A tyrosine on a loop of the target overlooks this binding site, offering both a ring to lean against and a hydroxyl for hydrogen bonding. It belongs to a Lactobacillaceae protein containing a Firmicutes-type TetR transcriptional regulator C-terminal domain. The binder is a 63-residue miniprotein with three helices.

Target sequence: MDLKNQTKLLFARELEEMLKTIPMDKIRIVDLCKRCNTIPQTFYYHFHDKYELVAWTFLYDFSKTYVNQDFEYSVKSIVDNLKQMNQRRVFYQKTYTQHSQNSIDQYIQKFNIHSAIDAMENHSQQPVTFDQLLEIKYHSYGMMGLFQEWINDKSTVSIEQLAQFQFDHTPDFLKIAYQNYSFKKISKKLH

Starting binder: MDFSGFFGFFLDFIKSILKERGEDVTVDSIDDFLSSLLDNFDDDDDPVAKFLRRIRRRLRRYS

This is the structural model for those sequences.
Amino acid sequence: MDLKNQTKLLFARELEEMLKTIPMDKIRIVDLCKRCNTIPQTFYYHFHDKYELVAWTFLYDFSKTYVNQDFEYSVKSIVDNLKQMNQRRVFYQKTYTQHSQNSIDQYIQKFNIHSAIDAMENHSQQPVTFDQLLEIKYHSYGMMGLFQEWINDKSTVSIEQLAQFQFDHTPDFLKIAYQNYSFKKISKKLH
Amino acid sequence: MDFSGFFGFFLDFIKSILKERGEDVTVDSIDDFLSSLLDNFDDDDDPVAKFLRRIRRRLRRYS
Repeated sequence: MDLKNQTKLLFARELEEMLKTIPMDKIRIVDLCKRCNTIPQTFYYHFHDKYELVAWTFLYDFSKTYVNQDFEYSVKSIVDNLKQMNQRRVFYQKTYTQHSQNSIDQYIQKFNIHSAIDAMENHSQQPVTFDQLLEIKYHSYGMMGLFQEWINDKSTVSIEQLAQFQFDHTPDFLKIAYQNYSFKKISKKLH
Repeated sequence: MDFSGFFGFFLDFIKSILKERGEDVTVDSIDDFLSSLLDNFDDDDDPVAKFLRRIRRRLRRYS
């Protein structure tokens, strides 16, 4: 039981229940607080608005797979991550909307590619080759698209199929790098 | 976890949030939102806060 986050998790749970019938833009903090048997002052002590609650909920779910388990890049770890997201699927479907074209999309793509480059260069102690860069880009672009289709119900792929596909199509050099690269190692390197 | 897509998916999620809020989505507006999120963490050693600070450092590097 995560006692330090009980109130925030109650807000997240009740927000997800409301999202089953109420669009995100129509959700009112006073109504959320009534469902939680509390008052708006309690909510605003934790969050500036309902969108901060949404982002916090994502980070909370995500941190559980990083922090509380030894990371291993494997079909199992990918399945576990997708299952974690799937347990809160209505939440993600109702709060995540894909938007085409925005200038920030270039930074998001760079962010994905550089994470893989960091893993490779940390492992090999050498710059990635041009062919490795192309494979990293190809894998990153494809997997982002497949994940977005999966979360938005635009695909019939199962969690197991998606996880297996991701793992099987990860270049071998990148699999090796990921197996030697952990959240703690990434955190230390960036200090 | 899949390093090749996971941080970018989070940033795309924040982009989606800011658009639903009716805000312009820029590196600065994303960073401001992430800064506000850090107010939710009392402990500098909180792993989620550490993760969030790392995202912010990378985001600023490419701005």

The tyrosine is target Y96, and the binder's first helix runs past it, presenting a row of phenylalanines to a largely hydrophobic surface. All structures here are predicted, and every verdict on binding is calculated from them rather than measured. Each mutant is built on the best design so far, the incumbent, and compared with it.

## Isoleucine at 9

What does F9I do in the binder's first helix? Computed binding goes down. The phenylalanine lies among target F58, M85, Y96 and M144. Isoleucine keeps F58 and M144 and finds F147, but lets go of M85 and Y96. A short, branched chain may span this pocket less well than a ring, and the starting design stays.

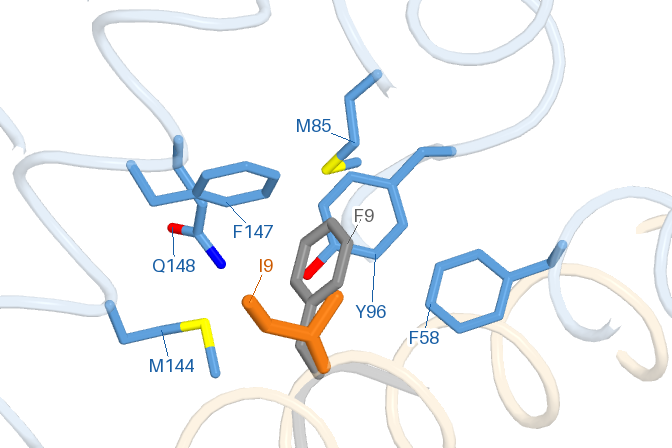
F9I among target F58, M85, Y96, M144 and F147, with the old side chain gray, the new one orange and target residues blue. Each close-up shows one of several predicted models, with close polar atoms joined by dashes; the discussion ignores those that don't recur across predictions.

## Tyrosine at 30

Does I30Y, in the second helix, make a difference? Computed binding hardly moves. Both side chains rest against target I104, so the larger ring finds no new partner. Small gains and losses elsewhere seem to cancel, and isoleucine remains.

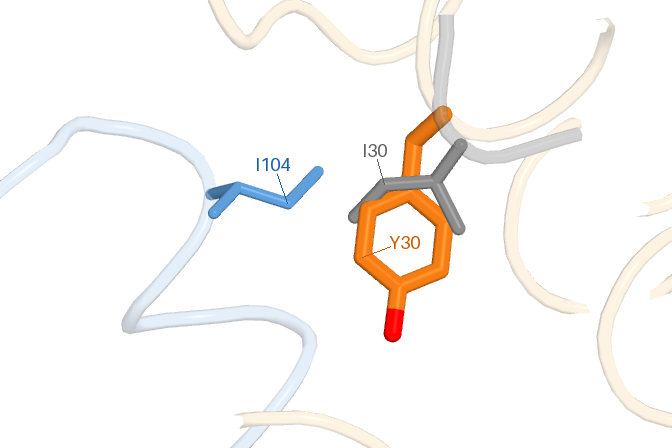
I30Y beside target I104.

## Isoleucine at 58

How does R58I fare in the third helix? The calculation has no real preference. Arginine touches target F111, hydrogen bonds to S115 and forms a salt bridge with D118; isoleucine retains only F111. Those polar links may be worth little, perhaps because water competes for them. The incumbent stands.

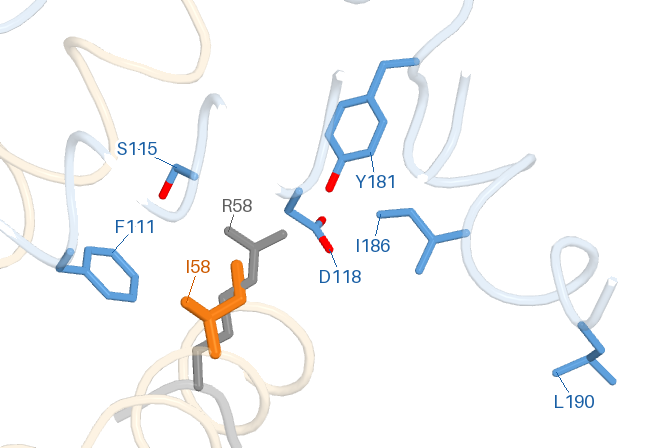
R58I with target F111, S115 and D118.

## Glutamate at 9

What happens with F9E? Computed binding falls steeply, and the binder can no longer be placed with confidence. There are no reliable new contacts to inspect, but a carboxylate among the target's aromatic rings and methionines would probably shed its water with little compensation. Phenylalanine stays.

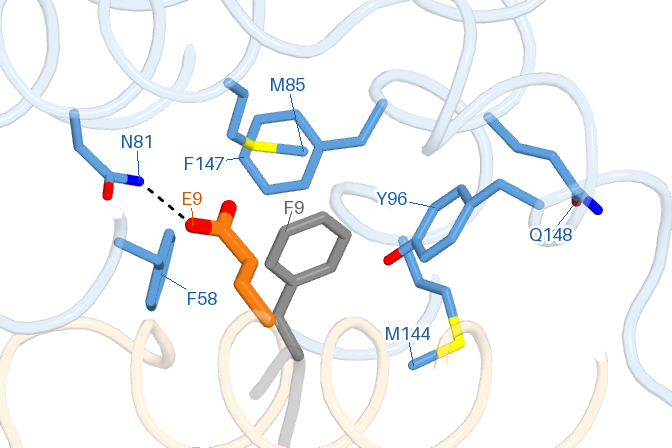
F9E with target F58, M85, Y96, M144 and F147.

## Lysine at 40

And N40K, in the second helix? Computed binding goes up. Asparagine only grazes the target, whereas lysine lies along target H46, F47 and H48 and hydrogen bonds to the backbone of Y44. Its length appears to help, supplying a hydrocarbon stem for packing and an amino group that reaches a carbonyl. This mutant becomes the incumbent.

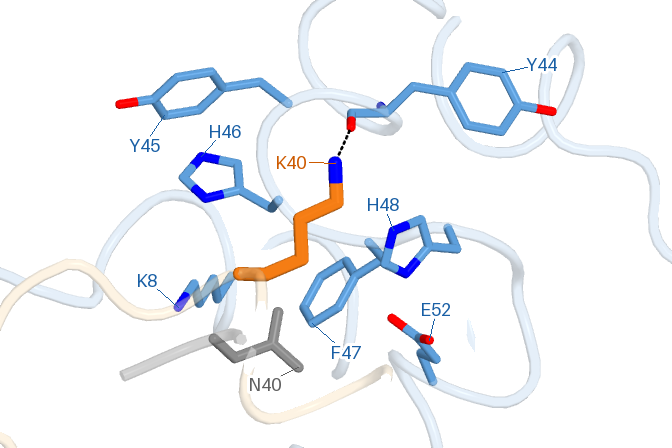
N40K with target Y44, H46, F47 and H48.

## Position 9 alongside K40

How does F9I behave with K40 present? It is strongly disfavored by the calculation. Isoleucine again trades target M85 for F147, though it now keeps Y96. Elsewhere, binder S16 loses touch with target T95 and Y96, and binder F3 with target Y73. The cost may therefore be spread beyond the pocket. F9 is retained.

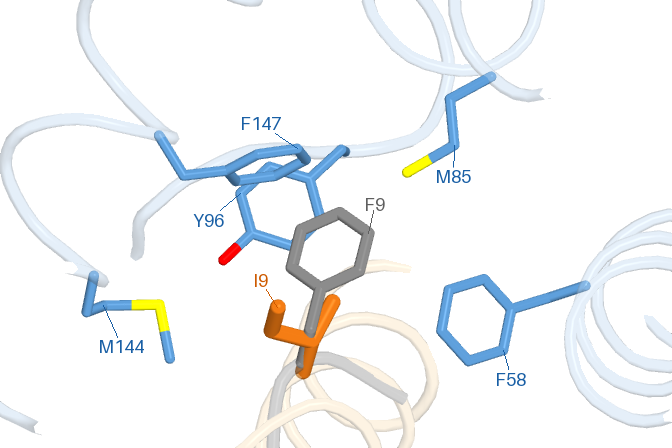
F9I with target F58, M85, Y96, M144 and F147.

## Aspartate at 3

What about F3D, in the binder's opening loop? Computed binding is essentially unchanged. Phenylalanine sits against target Y73, Y178 and Y181, while aspartate merely brushes Y66. An impressive aromatic cluster thus disappears at little cost, possibly because a flexible end contributes less than its contacts suggest. The mutation is not kept.

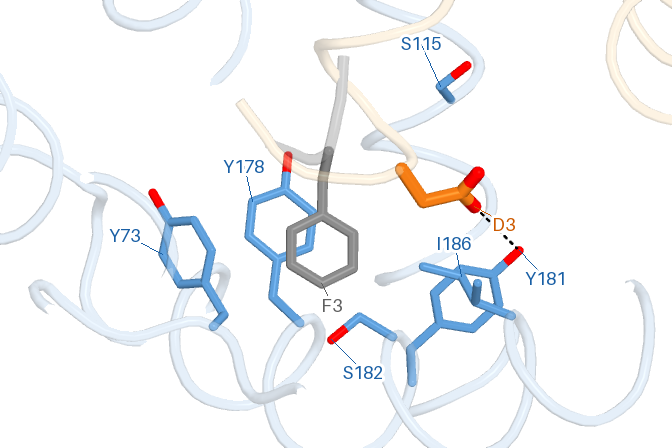
F3D with target Y73, Y178 and Y181.

## Glycine at 12

Where does D12G take the design? Computed binding drops sharply. Aspartate nestles against target Y96 and hydrogen bonds to it, despite the like charge of target D105 nearby. Glycine removes that repulsion but scarcely reaches Y96, and binder S16 also slips off the ring. Lost contact and glycine's tendency to loosen helices could both contribute. D12 stays.

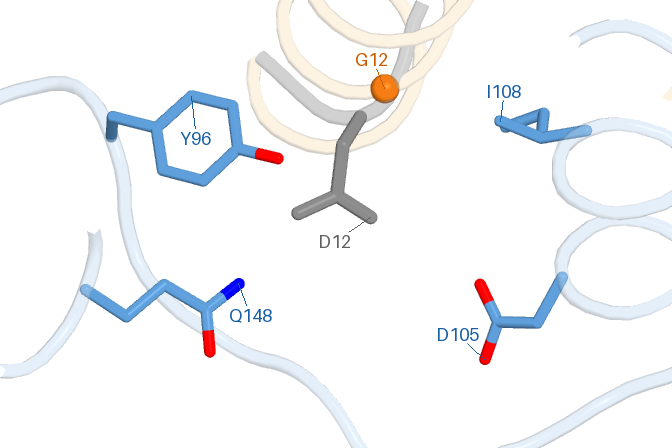
D12G with target Y96, D105, I108 and Q148.

## Tyrosine at 37

What follows from L37Y in the second helix? The calculation disfavors it heavily and finds no dependable binding arrangement. Leucine fits against target E52, A55 and W56. A longer, rigid ring plausibly cannot be accommodated so close to that helix, although no trustworthy structure confirms a clash. Leucine remains.

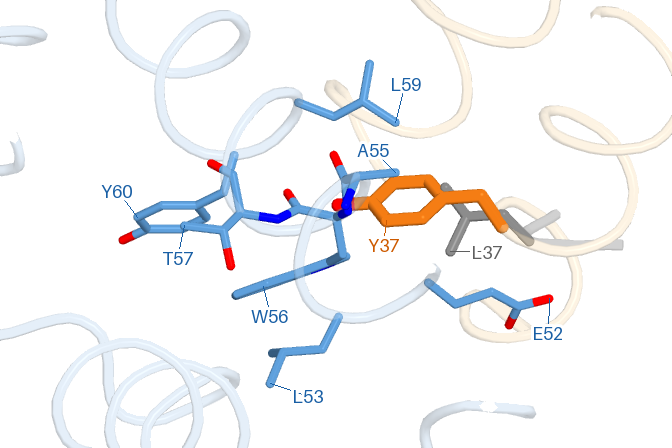
L37Y laid onto the earlier design's pose, with target E52, A55 and W56.

## Histidine at 62

How is Y62H, near the binder's far end, received? Computed binding decreases. Tyrosine spreads across target Y107, K110 and F111. Histidine leaves them to touch and hydrogen bond with target H114. The new bond apparently does not repay the loss of broad packing, so tyrosine is kept.

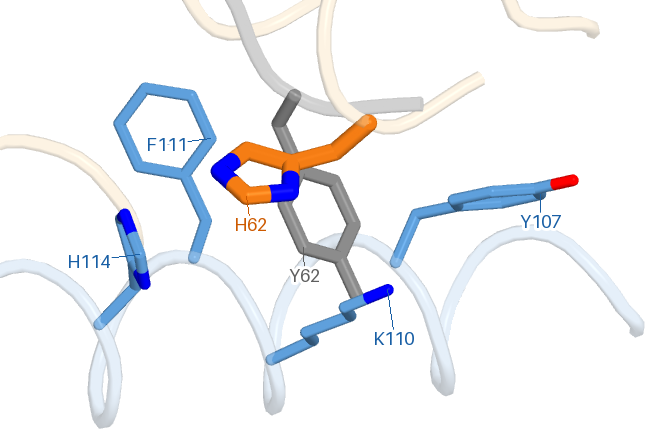
Y62H with target Y107, K110, F111 and H114.

## Alanine at 3

What does F3A bring? It is disfavored by the calculation. Alanine gives up target Y73, Y178 and Y181, and only skims Y66 and F183. Yet aspartate abandoned the same tyrosines without penalty, so the missing ring cannot be the whole explanation, and the contacts leave the difference unresolved. F3 stays.

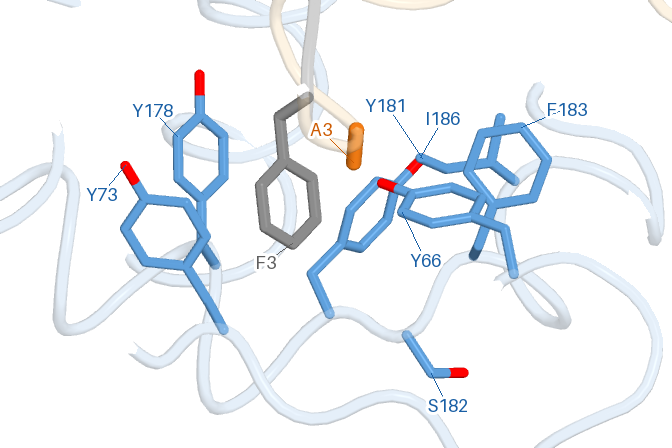
F3A with target Y66, Y73, Y178, Y181 and F183.

## Aspartate at 5

Does G5D, just before the first helix, shift anything? Computed binding holds about level. Glycine lightly touches target N112. Aspartate also approaches H139, S140, M143, M144 and Q166, but engages none firmly. Proximity alone seems to earn nothing, and the incumbent is unchanged.

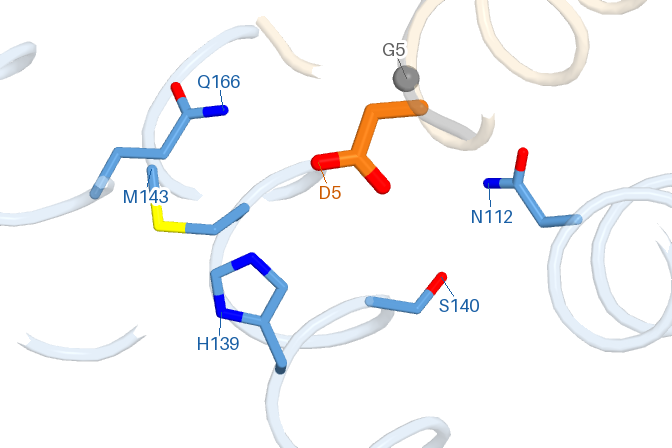
G5D with target N112, H139, S140, M143 and Q166.

## Tyrosine at 9

What comes of adding a hydroxyl through F9Y? Computed binding goes down a long way. The ring still meets target F58, M85 and M144, but exchanges Y96 for F147, and its hydroxyl shows no hydrogen bond to the target. Burying an unpartnered polar group is a likely cost, consistent with the glutamate result. Binder K19, E20 and S36 also lose hydrogen bonds. Phenylalanine remains.

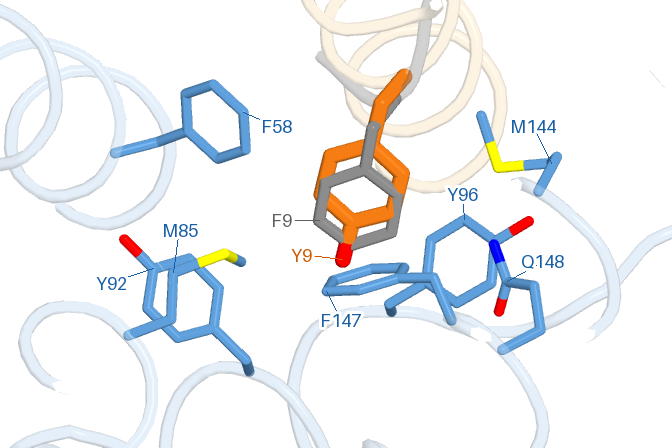
F9Y with target F58, M85, Y96, M144 and F147.

## Leucine at 17

Can the calculation tell I17L from the incumbent? It can, and it favors leucine. Both isomers contact target Y51, V54 and A55, so the partners do not explain the gain. Leucine branches farther from the backbone and generally suits helices better, which may ease the fit; binder E20 also gains a backbone hydrogen bond to target Y51. L17 joins K40 in the new incumbent.

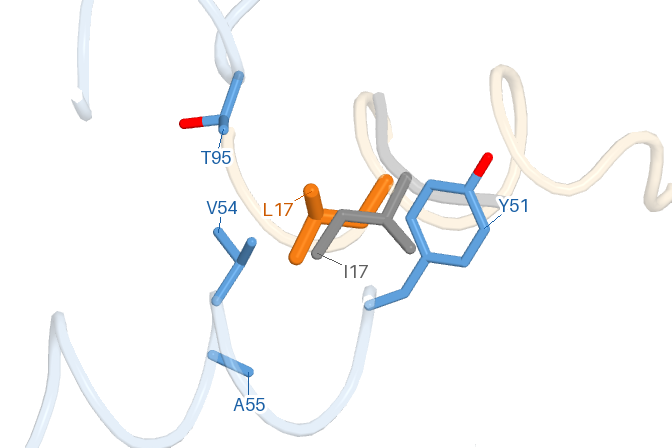
I17L with target Y51, V54 and A55.

## Valine at 54

What is the effect of R54V in the third helix? Computed binding rises. By now arginine is only glancing off target Y66, and valine has no lasting target contact, so the benefit is probably indirect. Binder F9 gains contact with target Q148, and binder F10 with target A55, hinting that the first helix settles differently. V54 is carried forward.

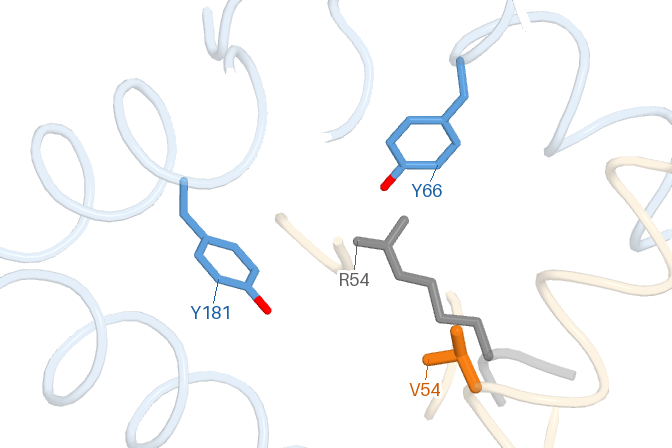
R54V with target Y66 and Y181.

## Position 9 alongside L17 and V54

How does F9I fare in this setting? Computed binding stays roughly where it was. Phenylalanine here touches target F58, Y96, M144, F147 and Q148, and isoleucine drops Y96 and Q148. New hydrogen bonds may compensate, from binder S4 to target Y178 and from binder S16 and E20 to target T97. The price of this mutation evidently depends on the surrounding design. With no gain, F9 stays.

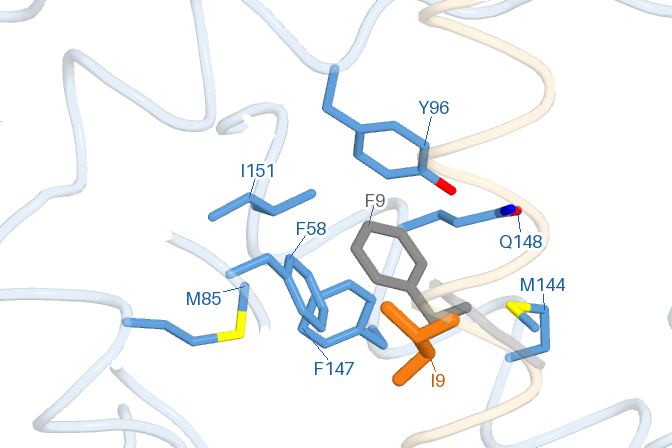
F9I with target F58, Y96, M144, F147 and Q148.

## Tyrosine at 33

What does F33Y do in the second helix? Computed binding plunges, leaving no credible model of the complex. Phenylalanine rests against target Y51, E52 and A55. An added hydroxyl might crowd that surface or be buried without a partner, but neither can be checked here. The incumbent keeps F33.

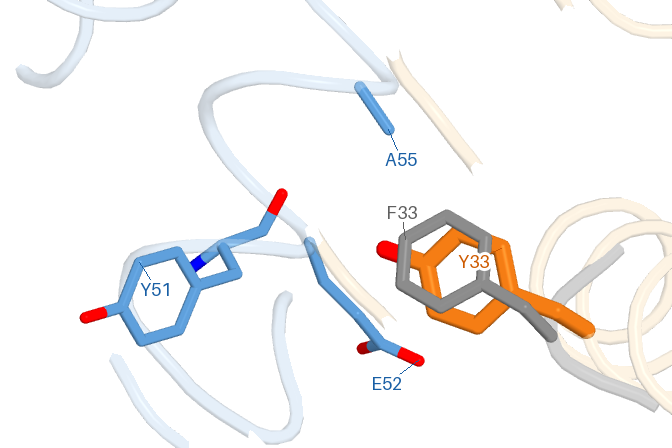
F33Y with target Y51, E52 and A55.

## What the target asks of a binder

The best design carries I17L, N40K and R54V. Its interface is confidently predicted, and its computed binding is far above that of the start.

Final binder: MDFSGFFGFFLDFIKSLLKERGEDVTVDSIDDFLSSLLDKFDDDDDPVAKFLRVIRRRLRRYS

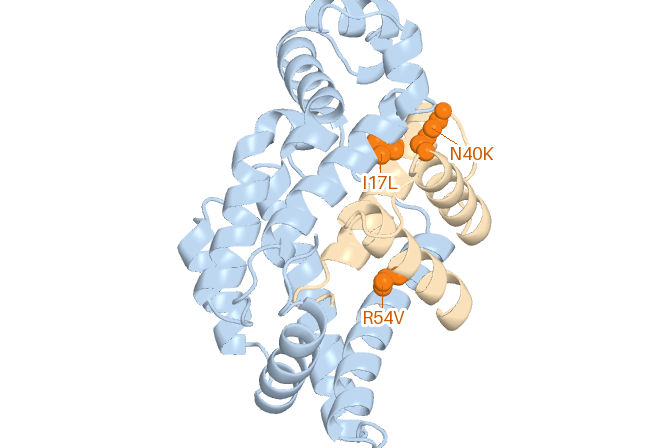
The whole final complex, with the target pale blue, the binder pale orange and side chains that differ from the start as orange spheres.

The predictions favor a hydrophobic face on the binder's first helix. F9 occupies the pocket formed by target F58, Y96, M144 and F147, supported by F10, L11 and F13, which are not varied here. Phenylalanine is the dependable choice at 9: isoleucine at best matches it, while glutamate and tyrosine are strongly disfavored. Aspartate is preferred to glycine at 12, where it hydrogen bonds to target Y96 and Q148, and leucine to isoleucine at 17.

On the second helix, the calculation favors binder F33 and L37 against the target surface around E52 and A55, with tyrosine to be avoided at both. A long lysine at 40 reaches the backbone of target Y44. On the third helix, tyrosine at 62 is preferred to histidine for covering target Y107 and F111, and valine to arginine at 54, though it makes no steady contact.

Binder positions 5, 30 and 58 tolerate the replacements tried, and position 3 accepts aspartate but not alanine. Overall, the predictions favor close-fitting nonpolar side chains in the core and polar ones where a partner is within reach, and they warn against adding charge, hydroxyls or bulk to those snug hydrophobic contacts.